Side-chain changes in a minibinder against an archaeal peptidylprolyl isomerase

The target was a peptidylprolyl isomerase from Archaea, with the sequence: MSATKKTAAFLILLLFTFSTPGCLEDLVDEVEMYQGETSTVTMEIVHAESAANATMNYTIEIELYHDAAPNHADSFRKHAQQGNYDNVTFHRVIDDFMIQGGDFQNNDGSGGHAAQWYGYCNGSETTEECSSPSSYTLPDEADNGLLHLPCMLSMAKTSQPNTGGSQFFIMPGDITQHTWLDGVHTIFGKVTSGCEYVTTLSEVATDGNDRPVVPVIIVSATASE

The starting binder had the sequence: MEVEIKEAREIGENRYLAHLEYIEDDGSSQYYDAVLTYDEEEDVFYLESRNPATEDDSPADNV

Predicted complex (target, then binder):
Amino acid sequence: MSATKKTAAFLILLLFTFSTPGCLEDLVDEVEMYQGETSTVTMEIVHAESAANATMNYTIEIELYHDAAPNHADSFRKHAQQGNYDNVTFHRVIDDFMIQGGDFQNNDGSGGHAAQWYGYCNGSETTEECSSPSSYTLPDEADNGLLHLPCMLSMAKTSQPNTGGSQFFIMPGDITQHTWLDGVHTIFGKVTSGCEYVTTLSEVATDGNDRPVVPVIIVSATASE
Amino acid sequence: MEVEIKEAREIGENRYLAHLEYIEDDGSSQYYDAVLTYDEEEDVFYLESRNPATEDDSPADNV
């Protein structure tokens, strides 16, 4: 069943070469459109030395995909509910690629962890909880059929499997698809409102380590009930 | 010192996300993930940015 489904997904792409433009658009939309359970996180972002210095908020709304990536969606939502993304920056920004943030420990890409024990410690499946919350990682959920299209929310990780934590990245609204991310990084949501701000923020001035010269700060991330 | 591009992915017009190996004279290596800009007139890559990486990294794995 699952092997046939993977083959069928690949064959569906081949079948698209015989479709009329309208039929192809319908099939692509269905493949890319998530139809499962969602929840919403609203994120208020500023581009300023501090939240107190900001004159404008960049508000984005994020839909989390609880059926496509249940552990990733649950962890991200819990971090938002717990205020763990508040005052955390997008510490790595690369134009034409993505904006990356969510390192609430070190704000530089070296830290962060999952919101609870999801059965993994430092990338290894475990039968007991990790000795420290800093070791909580998420199992990869990247084989869910979603693609890194514009505005998609995906999980940052190391080169090792099952190492996602709290760090995430968002695809800008104007990128070409970076297909080499697909099946490697877990897509667990999409920006449904304000993705033009993700594009704007992807274009800010950065230093030699892709860090925004003027901080890009998450003032708050608020989960809906 | 020698620099080798191990893998690269295009991310924009003349811009690449690349995995680099910096090879010291003693044969030891340091690895980086970098953003490169290709200068068509000079046929060279310029380093925009880099971040430490490991040997087994690829641009897809270090996001």

All structures and effects described here were computed, and none was measured by experiment.

The first candidate combined the binder loop mutations D56M, D61M and V63I, which greatly decreased predicted affinity. In the starting design, both aspartates had lain by target S159, while V63 rested against target F97, M98 and F169 and made a backbone hydrogen bond with K157. The variant could not be placed reliably, and no single mutation could be blamed. The starting design remained the parent, the best design so far.

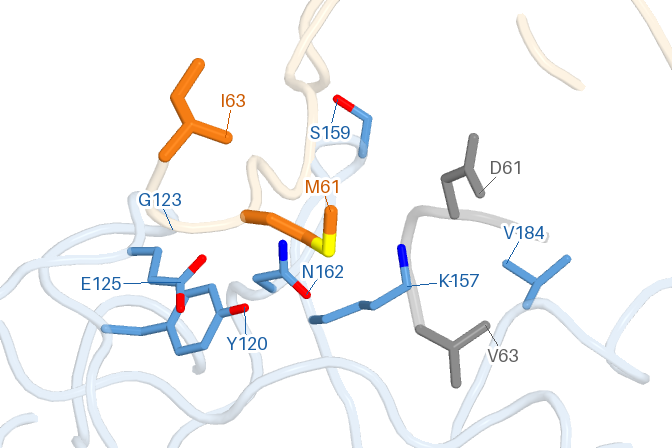
D61M and V63I are overlaid on the parent's pose near target K157, S159 and V184, with old side chains gray, new ones orange and target residues blue. The close-ups each come from a single predicted structure, whose polar contacts are dashed; only those that persist from model to model count as bonds in the text.

The R9H, V35L and P59E variant gained predicted affinity and became the parent. In the binder's first strand, histidine kept arginine's contact with target W180, and in the third, leucine kept valine's contact with target I94. Loop residue 59 stopped grazing W180. Binder I11 now reached that tryptophan, while A60 left it and D61 lost its packing against target S159. These exchanges did not single out a cause.

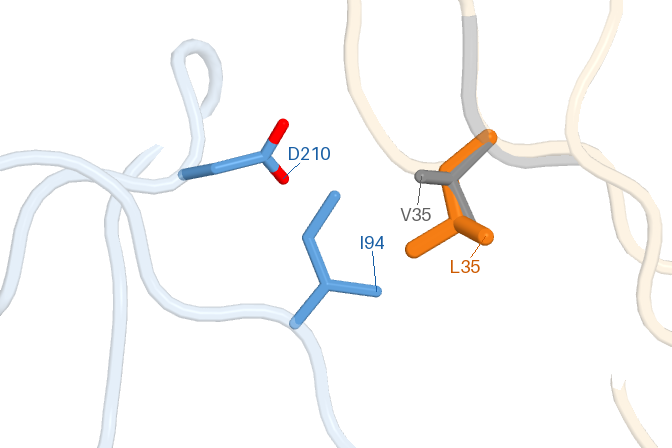
V35L is shown with target I94 and D210.

With N62S, the binder was expected to bind far less strongly. This loop asparagine had only brushed target K157 and T158, yet the serine variant had no dependable binding mode. Such light contacts did not explain so large a loss.

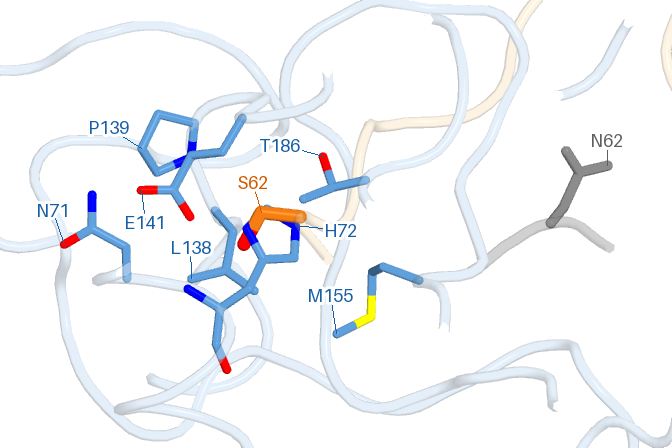
N62S is overlaid on the parent's pose, with target residues including N71, H72, M155 and T186.

The G12K mutation increased the binder's predicted affinity and was carried forward. Glycine at this first-strand position had made no lasting contact, whereas lysine lay against target D96 and formed a salt bridge with it. Binder D57 also gained a hydrogen bond to the backbone of target S159. Lysine's long reach and positive charge probably suited the acidic D96.

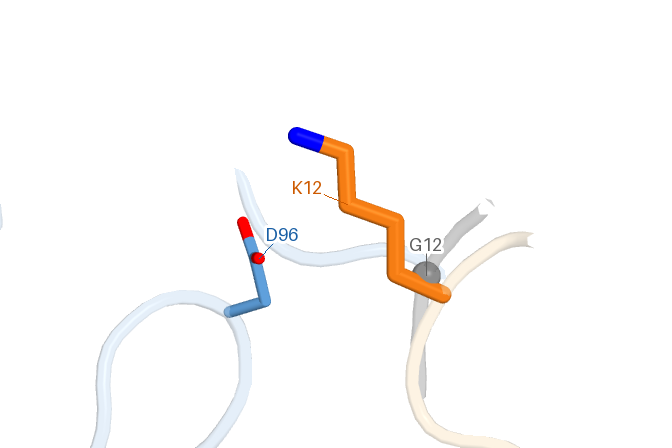
G12K is shown with target D96.

The H9F, K12G and A60S variant lost much of its predicted affinity and was set aside. In the parent, H9 had touched target W180, K12 had paired with target D96, and loop residue A60 had met target G109. No reliable complex emerged for the variant. Glycine could not supply the salt bridge, a plausible cost, although the other mutations may have contributed.

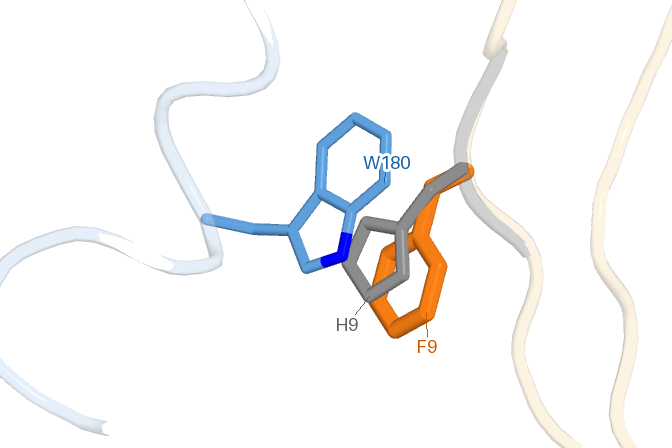
H9F is overlaid on the parent's pose beside target W180.

Given I11R, the binder was predicted to bind far less strongly. From the first strand, I11 had contacted the rings of target F97, H178 and W180. The arginine variant found no convincing position on the target, suggesting that a long, charged side chain was a poor substitute for a compact hydrocarbon at this aromatic patch.

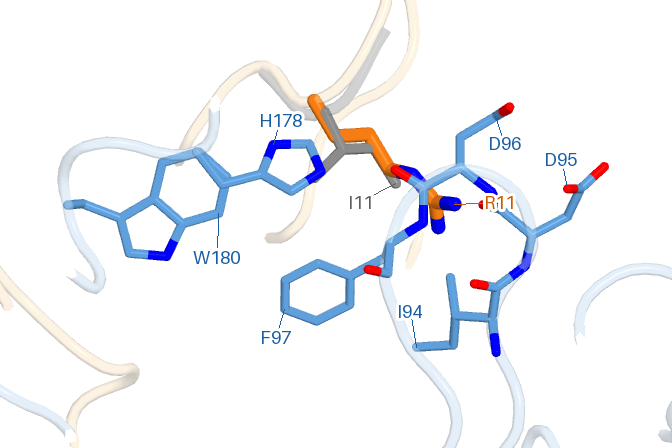
I11R is overlaid on the parent's pose near target D96, F97, H178 and W180.

The K12V mutation sharply decreased computed affinity. Valine is short and uncharged, so it could not replace lysine's salt bridge to target D96, and the binder's placement became uncertain. Earlier parents had managed with glycine here, so valine's branched shape may have carried a further cost.

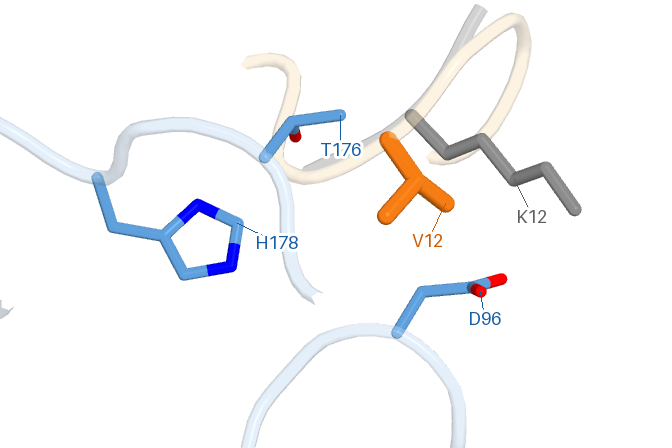
K12V is overlaid on the parent's pose near target D96, T176 and H178.

The I11W, L17M and V63I variant suffered a large loss of predicted affinity. Tryptophan kept the contacts of I11 and added target I94 and D96, while methionine in the second strand still met target F97. However, the binder shifted, and its R15 lost a hydrogen bond to target D95 and a salt bridge to D96. Residue 63 left target F97, M98, F169 and H185 and merely skimmed Q167. Broader contact at one position apparently did not offset the losses elsewhere, and the parent was retained.

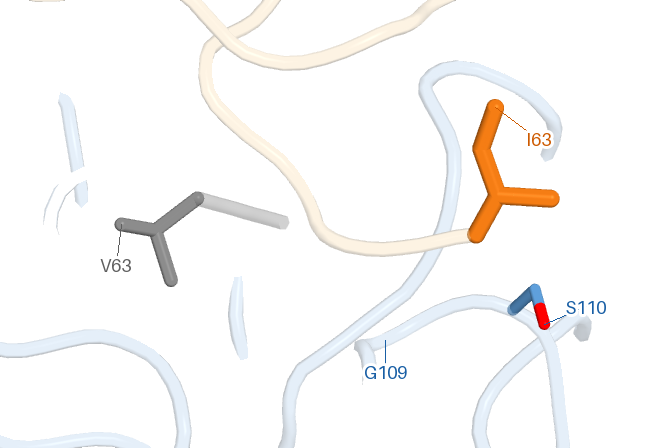
V63I is shown near target G109 and S110, with the parent overlaid on the variant's pose.

With K12N, the binder was expected to bind much more weakly. Asparagine can form hydrogen bonds, but it lacks the length and charge with which lysine had engaged target D96, and no trustworthy complex was obtained. Polarity alone seemed insufficient here.

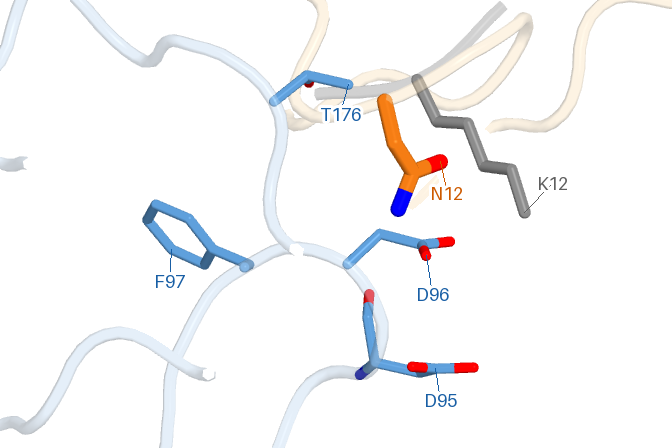
K12N is overlaid on the parent's pose near target D95, D96, F97 and T176.

Together, I11H, E48Y and R50T greatly decreased predicted affinity. I11 had occupied the aromatic patch. In the binder's fourth strand, E48 had grazed target G208, and the backbone of R50 had hydrogen bonded to target G208 and N209. The variant had no well-defined placement. A more polar residue 11 may have hurt, as with arginine, but its effect was not isolated.

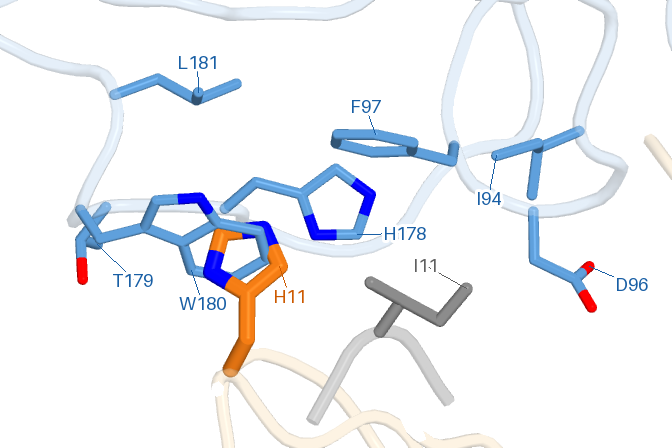
I11H is overlaid on the parent's pose near target F97, H178 and W180.

The E59P and D61N variant gained predicted affinity and became the parent. The restored proline lightly touched target W180 and L181, where glutamate had made no persistent contact. D61 had lain by target Q100, G109, K157 and Q167, whereas N61 settled against target S159 with a hydrogen bond between their backbones. The backbone of binder A60 gained a hydrogen bond to target H185, and binder L17 reached W180. Meanwhile, binder I11 traded target F97 and W180 for D96, and D57 lost its bond to the S159 backbone. The two mutations may have seated the loop better, though neither could be credited alone.

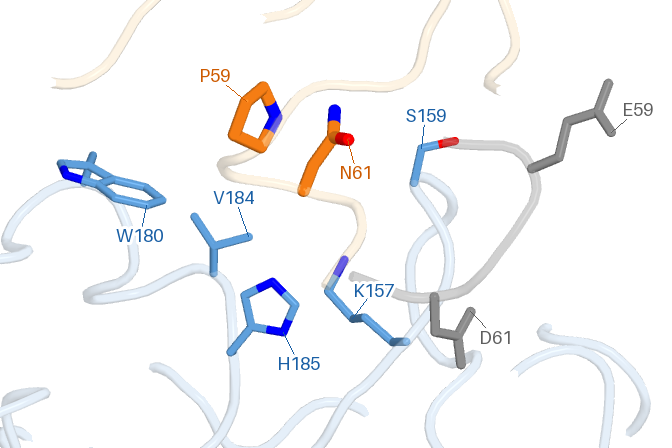
D61N and E59P are shown near target K157, S159, W180 and H185, with the preceding design overlaid on the variant's pose.

Carrying H9F alone, the binder was predicted to bind about as strongly, so the parent stayed. Phenylalanine met target W180 as histidine had, and binder I11 regained contact with that residue. Either ring seemed acceptable, which made H9F a less likely cause of the earlier loss with K12G and A60S.

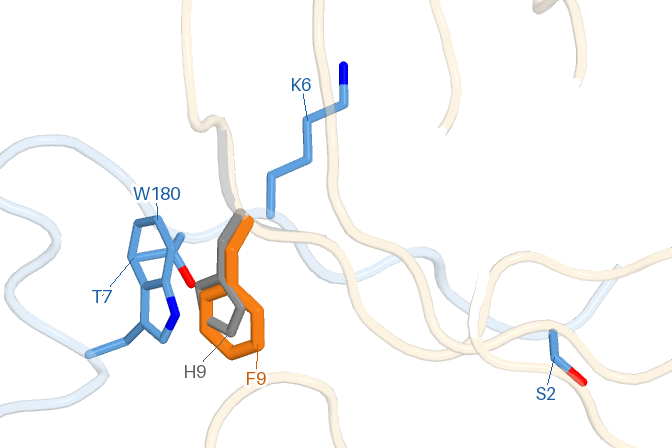
H9F is shown with target W180, S2, K6 and T7.

The A8V and N61D mutations decreased predicted affinity and were not kept. Residue 8, in the first strand, had no consistent target contact in either form. Aspartate at 61 still hydrogen bonded to target S159, but no longer backbone to backbone. The binder moved, its P59 gaining a hydrogen bond to target R92 while D57 and A60 lost theirs to target S159 and H185. This fitted a preference for asparagine at 61, although an indirect effect of A8V remained possible.

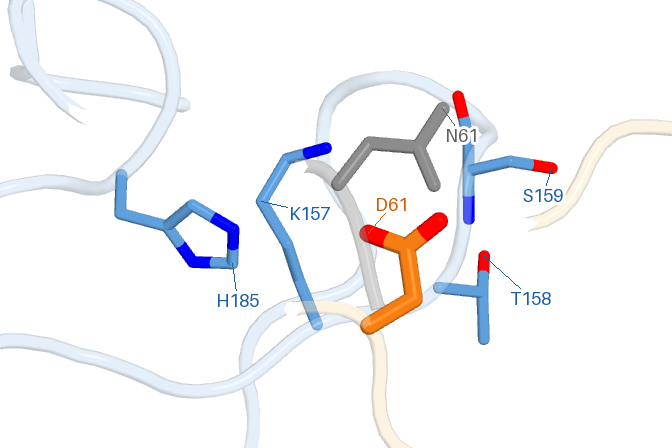
N61D is shown near target K157, T158, S159 and H185, with the parent overlaid on the variant's pose.

The I11T and N62Y variant lost a great deal of computed affinity. Threonine kept contact with target D96 and H178 and added hydrogen bonds to the backbones of D96 and T176, while residue 62 moved from target T158 to S159. As the binder shifted, its K12 gained a salt bridge to target D174, but R15 lost its bond to target D95 and S49 let go of target G208 and D210. The new polar contacts were apparently worth less than the arrangement they displaced.

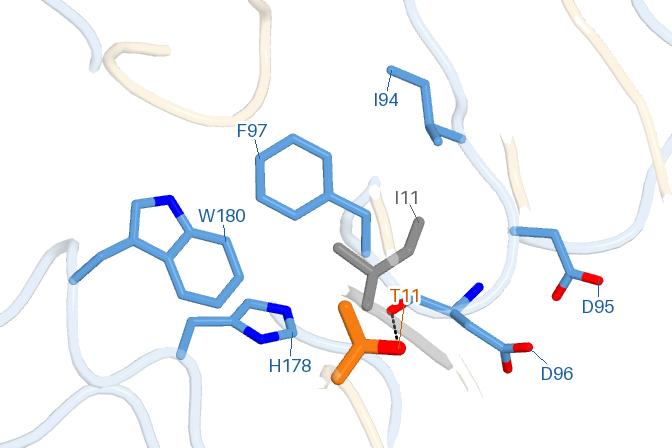
I11T is shown with target residues including D96, F97, H178 and W180.

With the reversion L35V, the binder was expected to bind about as strongly, and leucine was retained. Both aliphatic side chains rested against target I94, with binder L17 switching from target W180 to I94 and I11 picking up W180. This suggested that V35L had contributed little to the earlier gain.

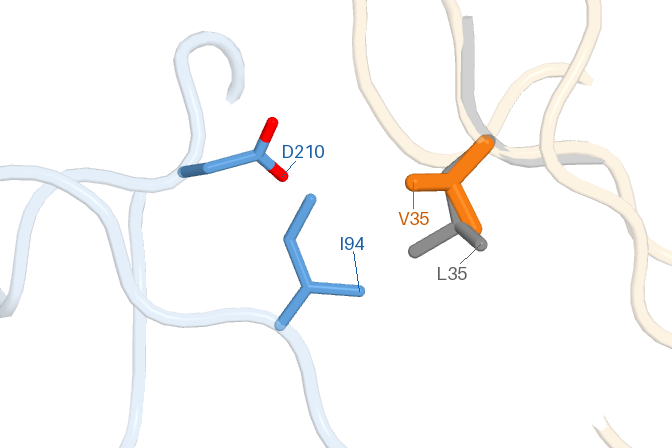
L35V is shown with target I94 and D210.

The R50D and D56E mutations left predicted affinity essentially unaltered and were not adopted. Despite a reversed charge and a shift in pose, residue 50 kept its hydrogen bonds to target G208 and N209, probably because they came from its backbone. Residue 56 stayed at the fringe, brushing target Q160 as well as S159.

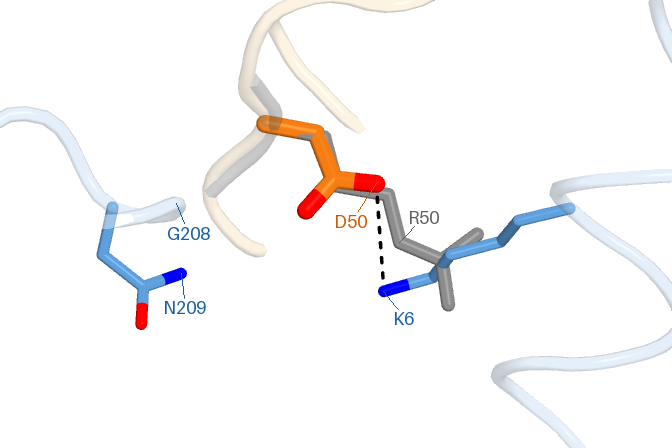
R50D is shown near target G208, N209 and K6, with the parent overlaid on the variant's pose.

The H9Q and R15H variant lost much of its predicted affinity. H9 had lain against target W180, while R15, in the second strand, had hydrogen bonded to the backbone of target D95 and formed a salt bridge with D96. The variant could not be positioned with confidence. Histidine, shorter and mostly neutral, was unlikely to replace arginine there, though glutamine at 9 may also have mattered.

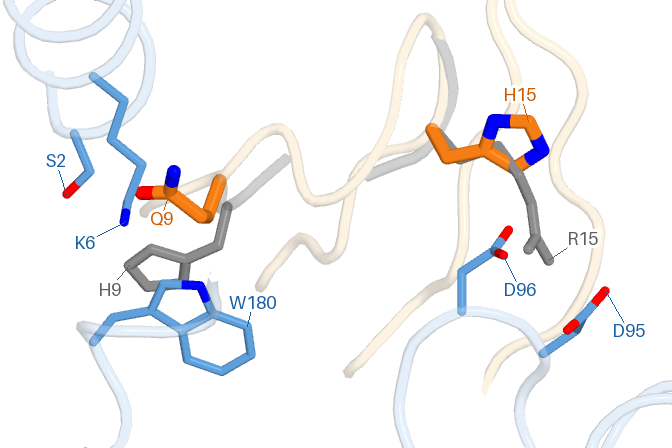
H9Q and R15H are overlaid on the parent's pose near target D95, D96 and W180.

The best design overall was the candidate produced by E59P and D61N. It differed from the start by R9H, G12K, V35L and D61N, its interface was modelled with confidence, and it was predicted to bind far more strongly than the starting binder.

Its sequence was: MEVEIKEAHEIKENRYLAHLEYIEDDGSSQYYDALLTYDEEEDVFYLESRNPATEDDSPANNV

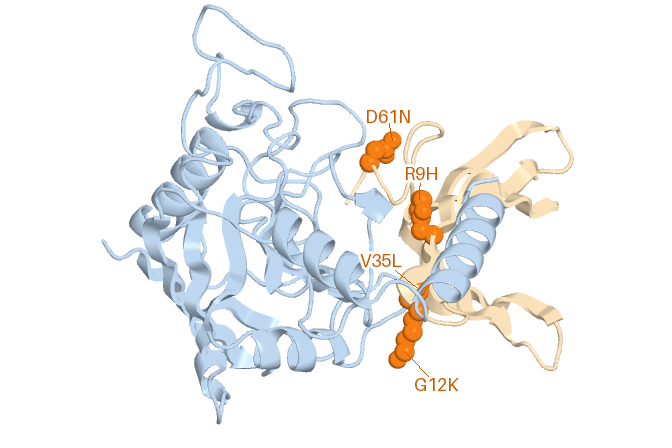
The whole final complex is shown with the target pale blue, the binder pale orange and the side chains that differ from the start as orange spheres.

For this target, the predictions favored long, positive side chains at binder positions 12 and 15, facing target D96, with the clearest evidence for K12. Beside them, they favored hydrophobic I11 and L17 near target F97, H178 and W180, and accepted histidine or phenylalanine at 9 and leucine or valine at 35. Small polar residues at binder positions 49 and 51 supplied hydrogen bonds to target D210, while position 50 bonded through its backbone and tolerated a reversed charge. In the binder's terminal loop, the preferred combination was P59, N61 against target S159, N62, and V63 against target F97, F169 and H185.

The predictions disfavored neutral residues at binder position 12, arginine at 11 and serine at 62. Other replacements of I11, and isoleucine at 63, fared poorly too, though only ever in combination with further mutations. Added contacts did not help when they came at the expense of the hydrogen bond between binder R15 and target D95.